Engineer: The target is an ESAT-6-like protein from Eubacteriales: MSAFSVTASQLRKKAEDLTNLNSRLKNEIGTLEGYENQLASMWEGQAQAAFRNAFNNDKGQMNAFATAIDQYVTALLNIAAKYEQAEQKNQEIASSRTYK

The starting nanobody, numbered sequentially, is: QVQLQESGGGLVQAGGSLRLSCAASGTTVSDYTTGWYRQAPGKEREFVATIFRSGPIIYADSVKGRFTISRDNAKNTVYLQMNSLKPEDTAVYYCAVLDLDYPGRDYWGQGTQVTVSS

This is the structural model for those sequences.
């Protein structure tokens, strides 16, 4: 078992963990939106508008964060593929060097 | 012995569709993280799509909305449906079966060529 294979496996495992966490984050953002709608109906006038505006801004930032996490996962999977490709090349070199 | 055989590649005009298949033997694809990677001439291999063993699916940004990865456990086969193909999708496509619990038990196919003409 090579250090490249261990590194690729660890990166893919972290990519899986992050994807699972990010899915839960996206679900919670939806839940928060539902609560915001309920809470906004309890206020009137200027306070209601201020609350909704603040929440919509925060929701936009949370969605951008979730998108960035998905992009980070993709980067991890590309890095893991690079380590796996290096391991395959090393095994090809080792198998082609036969001393007789 | 684990073997992966890709098929379904070929020449297609831009805007067209192809479905790639990866038939596995010697292993059960549903027990592993499975995915597709591609390598264009002169470039490094890049991630396309994966189904993690735990269920979540992730796509590269460049293919989101156009490609769909799926798995048929009865046929022990992983698929990549490629729609709205673009010339930049031209590459050799490799399927992968990855054992995240045992580093060094990663299996790769020999690849299938996809060529998208403008």

Analyst: All structures and binding outcomes here are computed predictions, not laboratory measurements.

Engineer: Determine whether binding rises with lysine in place of the binder's Ile58 and glutamine in place of Tyr59.

Analyst: No, predicted binding falls sharply, and no reliable pose emerges. Ile58, in CDR2, rests against the target's Asp70 and Val73, while Tyr59 only grazes Thr74. Lysine may suit that partly nonpolar patch poorly, but either substitution could be responsible.

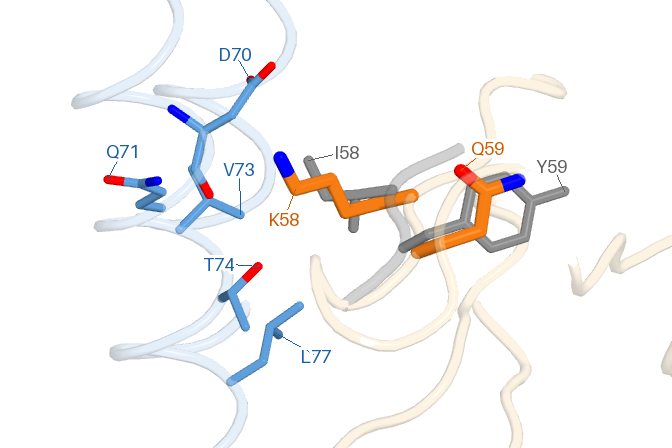
Lysine at 58 and glutamine at 59 on the earlier pose near target Asp70, Val73 and Thr74, with old side chains gray, new ones orange and target residues blue. Only one of the repeated predictions is pictured each time, with dashes for its possible hydrogen bonds; the text follows the consensus of the predictions, so the two can differ.

Engineer: Tell me whether asparagine in place of Ile58 improves or spoils binding.

Analyst: It spoils predicted binding badly, leaving the pose uncertain. A small polar amide probably cannot replace isoleucine's hydrophobic contact with the target's Val73.

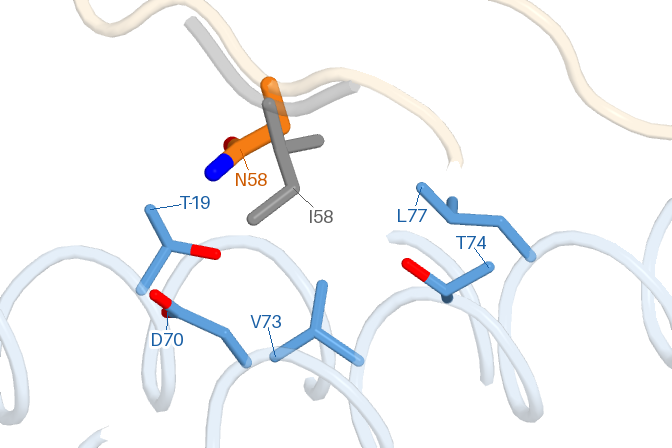
Asparagine at 58 on the earlier pose, near target Asp70 and Val73.

Engineer: Does alanine in place of Pro56 weaken or strengthen the association?

Analyst: The prediction is weaker, with no dependable pose. Pro56 lies against the target's Thr19, and its ring may also hold CDR2 in shape.

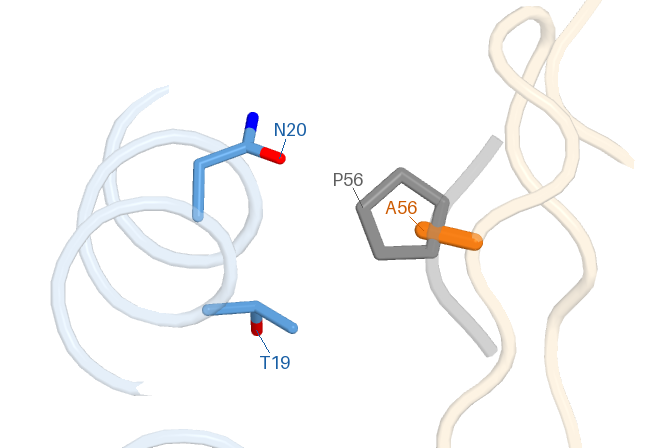
Alanine at 56 on the earlier pose, near target Thr19 and Asn20.

Engineer: Determine whether binding rises with glutamate in place of Leu100.

Analyst: No, it is predicted to fall, and the pose is unresolved. Leu100, in CDR3, leans on the target's Arg12 and Lys13 and hydrogen-bonds through its backbone to Ser9. Those positive charges look inviting, but nearby Glu16 may repel an acid.

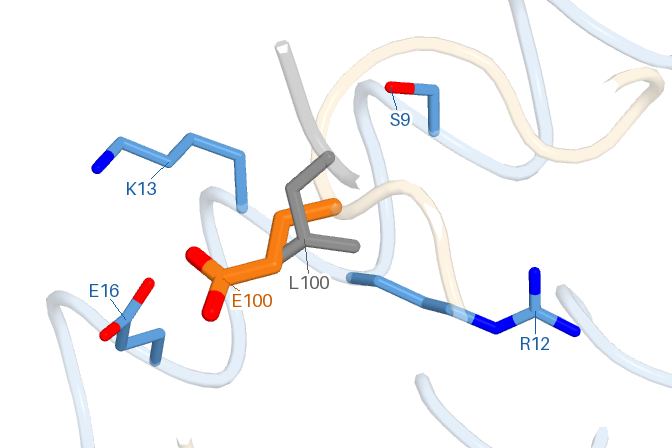
Glutamate at 100 on the earlier pose, near target Arg12, Lys13 and Glu16.

Engineer: Do glycines in place of Arg53 and Ser54 improve or spoil binding?

Analyst: They spoil it greatly in the prediction, with no trustworthy pose. Removing Arg53 could ease repulsion from the target's Lys13, but Ser54's hydroxyl, which hydrogen-bonds to Glu16 and Asn20, goes too. Adjacent glycines may also loosen the loop.

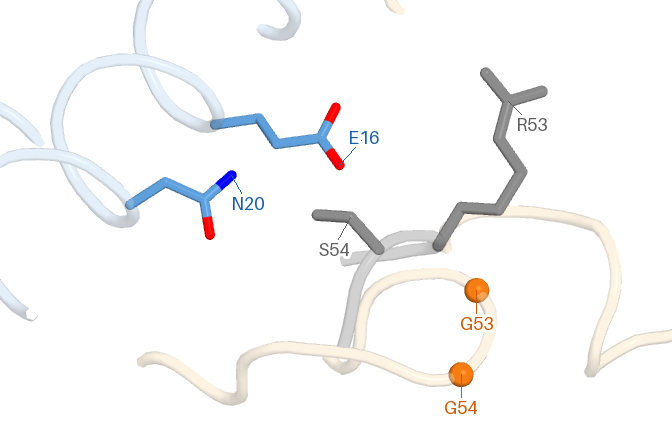
Glycines at 53 and 54 on the earlier pose, near target Glu16 and Asn20.

Engineer: Does serine in place of Pro56 weaken or strengthen the association?

Analyst: It is expected to weaken it, again without a clear pose. Like alanine, serine lacks the ring that meets the target's Thr19, and its hydroxyl apparently does not compensate.

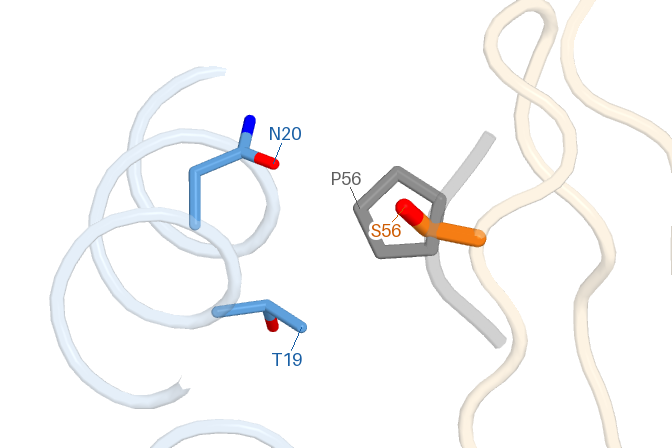
Serine at 56 on the earlier pose, near target Thr19 and Asn20.

Engineer: Determine whether binding rises with tyrosine in place of Ser54 and histidine in place of Asp106.

Analyst: No, modelled binding drops steeply, and no pose is convincing. Tyrosine may be too bulky for serine's niche by the target's Glu16 and Asn20, while histidine gives up Asp106's salt bridge to Arg12. Their effects cannot be separated.

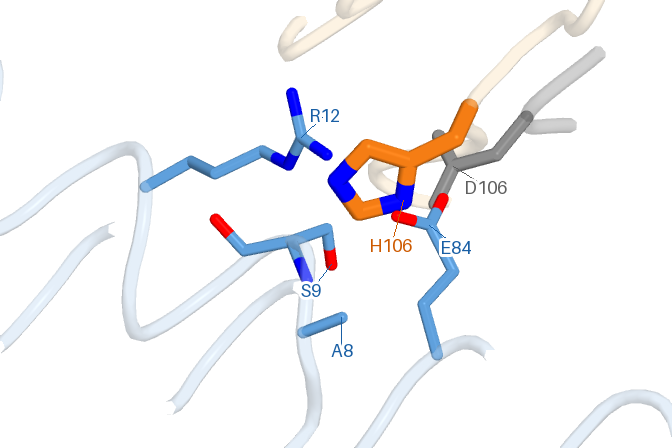
Histidine at 106, near target Arg12 and Glu84.

Engineer: Tell me whether serine in place of Leu100 improves or spoils binding.

Analyst: It improves predicted binding, so this candidate replaces the starting nanobody as the best design so far. Serine keeps the backbone bond to the target's Ser9 but sheds leucine's packing. The binder's Asp101 gains a salt bridge to Lys13, perhaps because the smaller neighbor allows it closer.

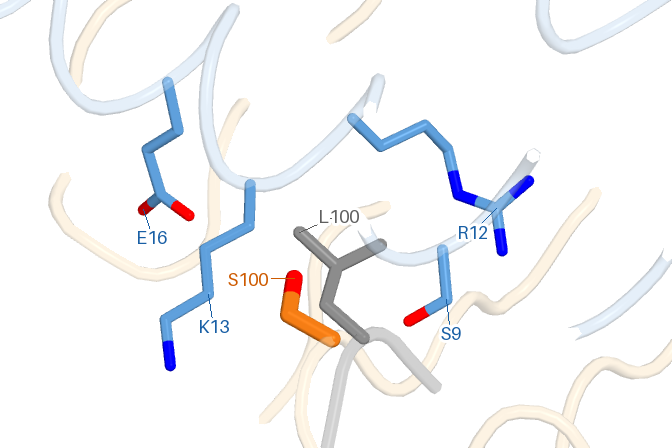
Serine at 100, near target Ser9, Arg12 and Lys13.

Engineer: Do asparagine in place of Thr33 and tryptophan in place of Tyr59 weaken or strengthen the association?

Analyst: Neither, by the prediction, so they are not kept. Asn33, in CDR1, hydrogen-bonds to the target's Glu16, which threonine only brushed, and Trp59 preserves a backbone bond to Thr74. The binder's Arg53 and Ser100 also engage Glu16, but Ser54's backbone lets go of it and Phe52 leaves Leu77. Gains and losses seem to cancel.

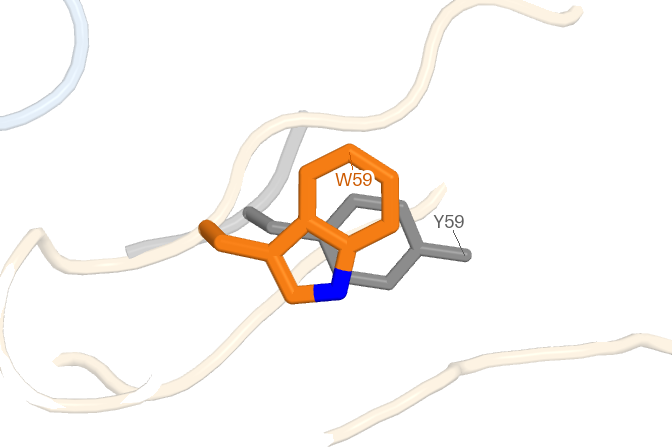
Tryptophan at 59, with no target residue close enough to draw.

Engineer: Determine whether binding rises with tyrosine in place of Phe52 and glutamine in place of Ser100.

Analyst: No, computed binding falls heavily, with the pose in doubt. Phe52, in CDR2, nestles among the target's Ala15, Glu16, Thr19 and Leu77, where an added hydroxyl may not fit. Glutamine could also disturb CDR3 near Ser9.

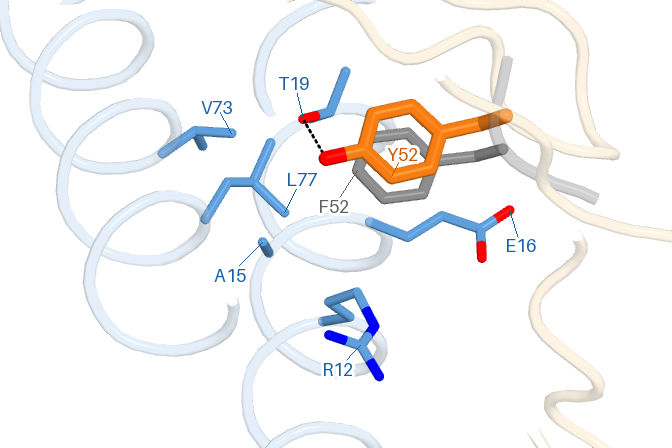
Tyrosine at 52, near target Ala15, Glu16, Thr19 and Leu77.

Engineer: Do leucine in place of Phe52 and isoleucine in place of Leu98 improve or spoil binding?

Analyst: They are predicted to spoil it severely, and no firm pose results. Both stay hydrophobic, so shape may matter: leucine lacks the flat ring, and isoleucine branches differently where Leu98 meets the target's Arg12. Neither is tested alone.

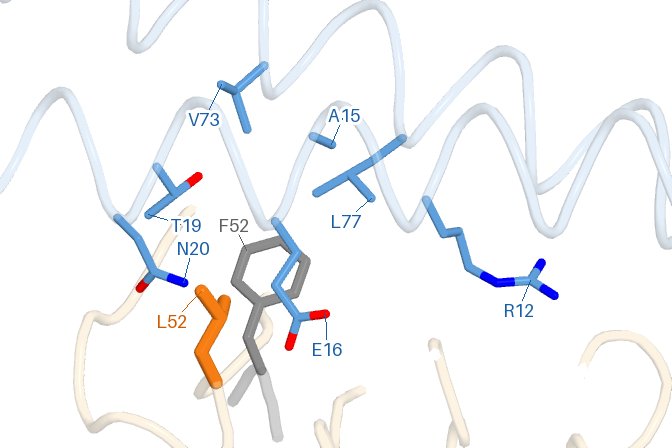
Leucine at 52, near target Ala15, Glu16, Thr19 and Leu77.

Engineer: Does tyrosine in place of Leu98 weaken or strengthen the association?

Analyst: It weakens the modelled association. Tyrosine still touches the target's Arg12, and the binder's Gly104 gains a backbone bond to Ser9. However, CDR2 loses Phe52's contact with Leu77, Ser54's backbone bond to Glu16 and Pro56's contact with Asn20, suggesting the larger ring displaces it.

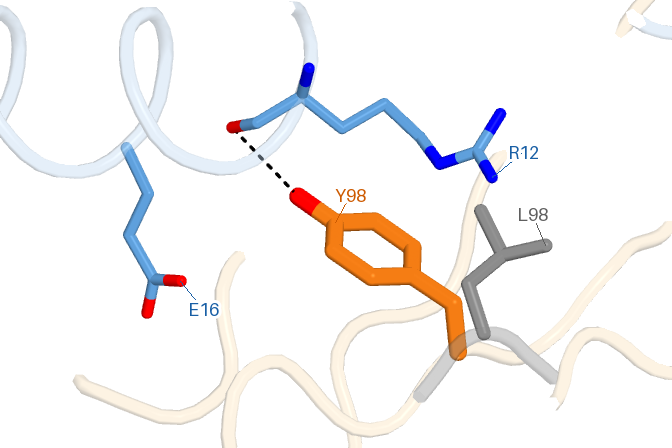
Tyrosine at 98, near target Arg12 and Glu16.

Engineer: Determine whether binding rises with threonine in place of Pro103.

Analyst: No, predicted binding stays about flat, and proline remains. It touches the target's Met1, Ser5, Val6 and Ser9, whereas threonine makes no lasting contact. Asp101's salt bridge also goes, but CDR3 seems to compensate, with Asp99's backbone bonding to the target's Arg12 and Tyr102 settling against Ser9 and Gln10.

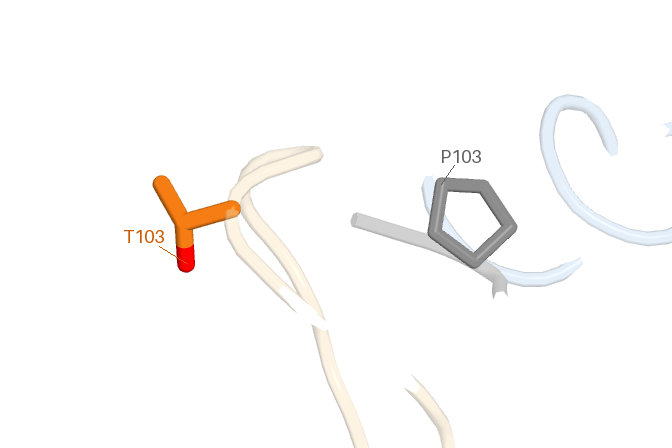
Threonine at 103, with the old binder laid onto the new pose and no target residue close enough to draw.

Engineer: Do phenylalanine in place of Ile58 and alanine in place of Asp106 improve or spoil binding?

Analyst: They improve predicted binding, and both join Ser100 in the best design so far. Phe58 keeps the target's Asp70 and Val73 and extends to Thr19, Thr74 and Leu77. Ala106 forfeits the Arg12 salt bridge but rests against Glu84, which aspartate probably repelled. Either change could drive the gain, which comes despite lost framework hydrogen bonds to the target's Gln85.

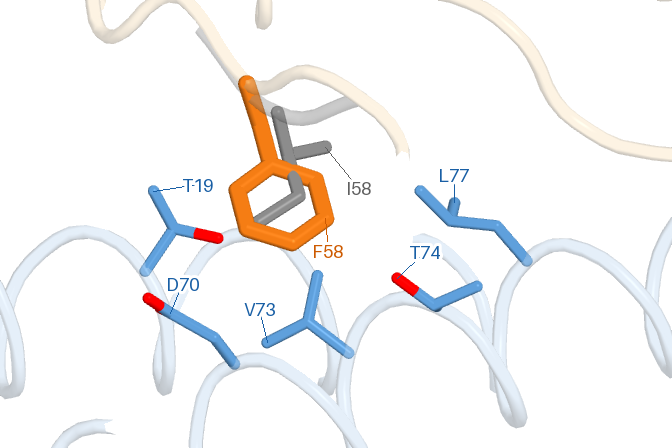
Phenylalanine at 58, near target Thr19, Asp70, Val73, Thr74 and Leu77.

Engineer: Does leucine in place of Pro56 weaken or strengthen the association?

Analyst: The computed association weakens. Leucine touches the target's Asn20, as proline now does, but Ser54 loses its hydrogen bond there and Pro103 leaves Met1. With alanine and serine also faring worse, proline's rigidity probably matters.

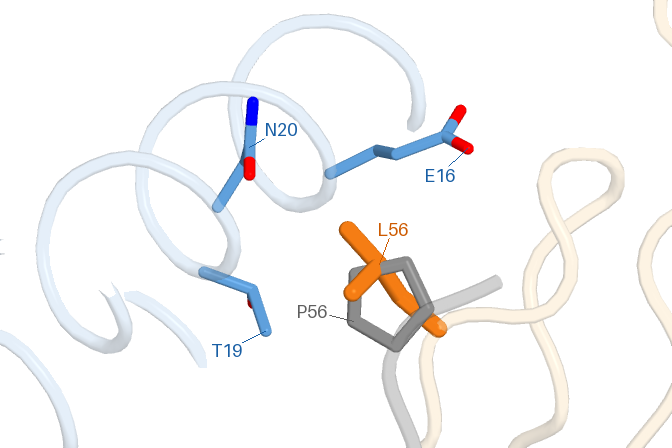
Leucine at 56, near target Thr19 and Asn20.

Engineer: Determine whether binding rises with isoleucine in place of Ala106.

Analyst: No, it is predicted to fall sharply. Isoleucine keeps the target's Glu84 and adds Ala81, while the binder's Trp108 gains Gln85. These extra contacts do not explain the decline.

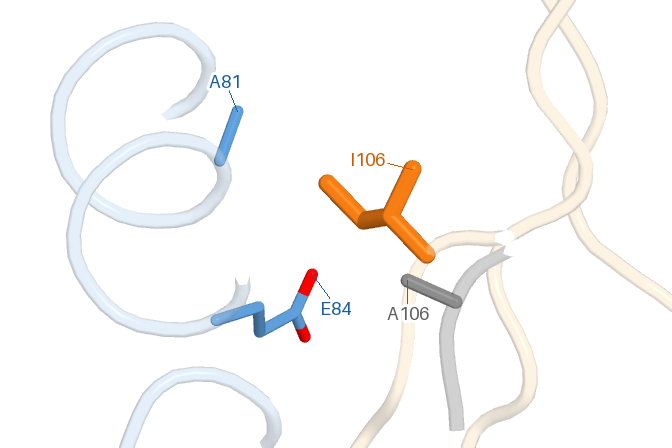
Isoleucine at 106, with the old binder laid onto the new pose, near target Ala81 and Glu84.

Engineer: Tell me whether leucine in place of Ser100 improves or spoils binding.

Analyst: It improves the prediction and enters the best design so far. Serine here touches only the target's Lys13, while leucine covers Ser9, Arg12 and Lys13 and makes a backbone bond to Lys13. The binder's Tyr102 and Pro103 also engage Val6. This reverses an earlier helpful substitution, so the preference seems to depend on what occupies 58 and 106.

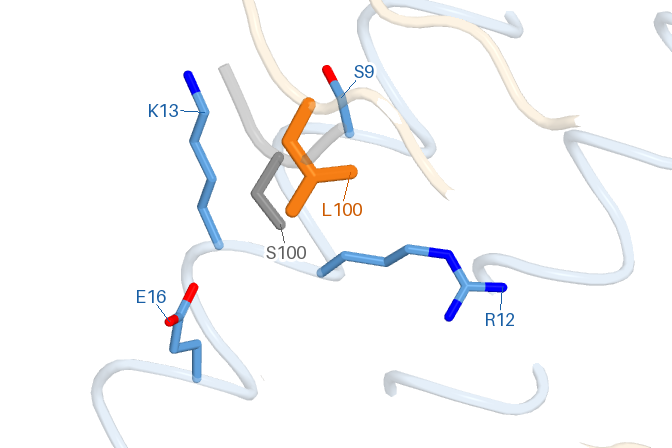
Leucine at 100, near target Ser9, Arg12 and Lys13.

Engineer: Do glutamate in place of Leu100 and isoleucine in place of Tyr102 weaken or strengthen the association?

Analyst: They weaken it in the prediction and are not kept. Glutamate retains only the target's Arg12 and sits near like-charged Glu16. Ile102 loses tyrosine's contact with Val6, and Pro103's backbone bond there disappears. Both substitutions may contribute.

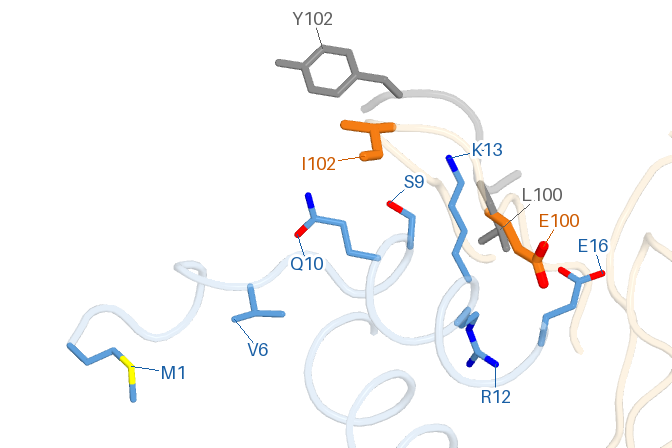
Glutamate at 100 and isoleucine at 102, near target Val6, Arg12, Lys13 and Glu16.

Engineer: Which design is best overall?

Analyst: The one with phenylalanine in place of Ile58 and alanine in place of Asp106, with Leu100 restored. It has a confident modelled interface and far better predicted binding than the start: QVQLQESGGGLVQAGGSLRLSCAASGTTVSDYTTGWYRQAPGKEREFVATIFRSGPIFYADSVKGRFTISRDNAKNTVYLQMNSLKPEDTAVYYCAVLDLDYPGRAYWGQGTQVTVSS

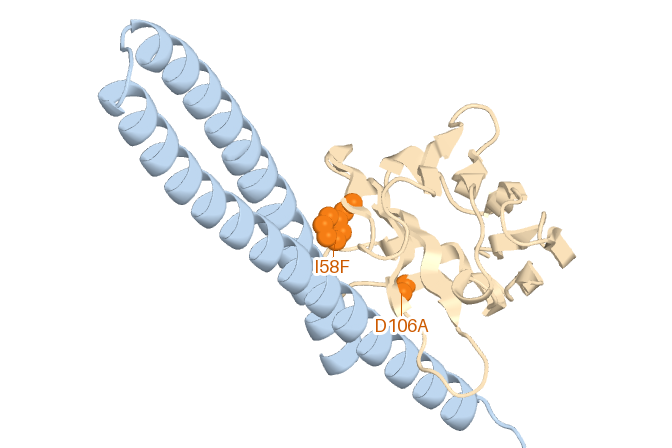
The final complex, target pale blue and binder pale orange, with side chains that differ from the start as orange spheres.

Engineer: What does this target want from a binder?

Analyst: The predictions favor broad hydrophobic cover of its helices. The binder's Phe52 and Phe58 both meet the target's Thr19 and Leu77, and framework Tyr37 and Phe47 also gather on Leu77. Small, polar Ser54 hydrogen-bonds to Glu16, with rigid Pro56 close by.

In CDR3, they favor leucine at 98 against the target's Arg12 and, alongside Phe58 and Ala106, leucine at 100 across Ser9, Arg12 and Lys13. Small, neutral Ala106 suits the spot beside Glu84. Positions 33, 59 and 103 appear more tolerant.

They disfavor polar side chains at 58, replacing Pro56, glutamate at 100, tyrosine at 98 and isoleucine at 106. Changing Phe52 or Ser54 also looks risky, though that evidence comes only from paired substitutions.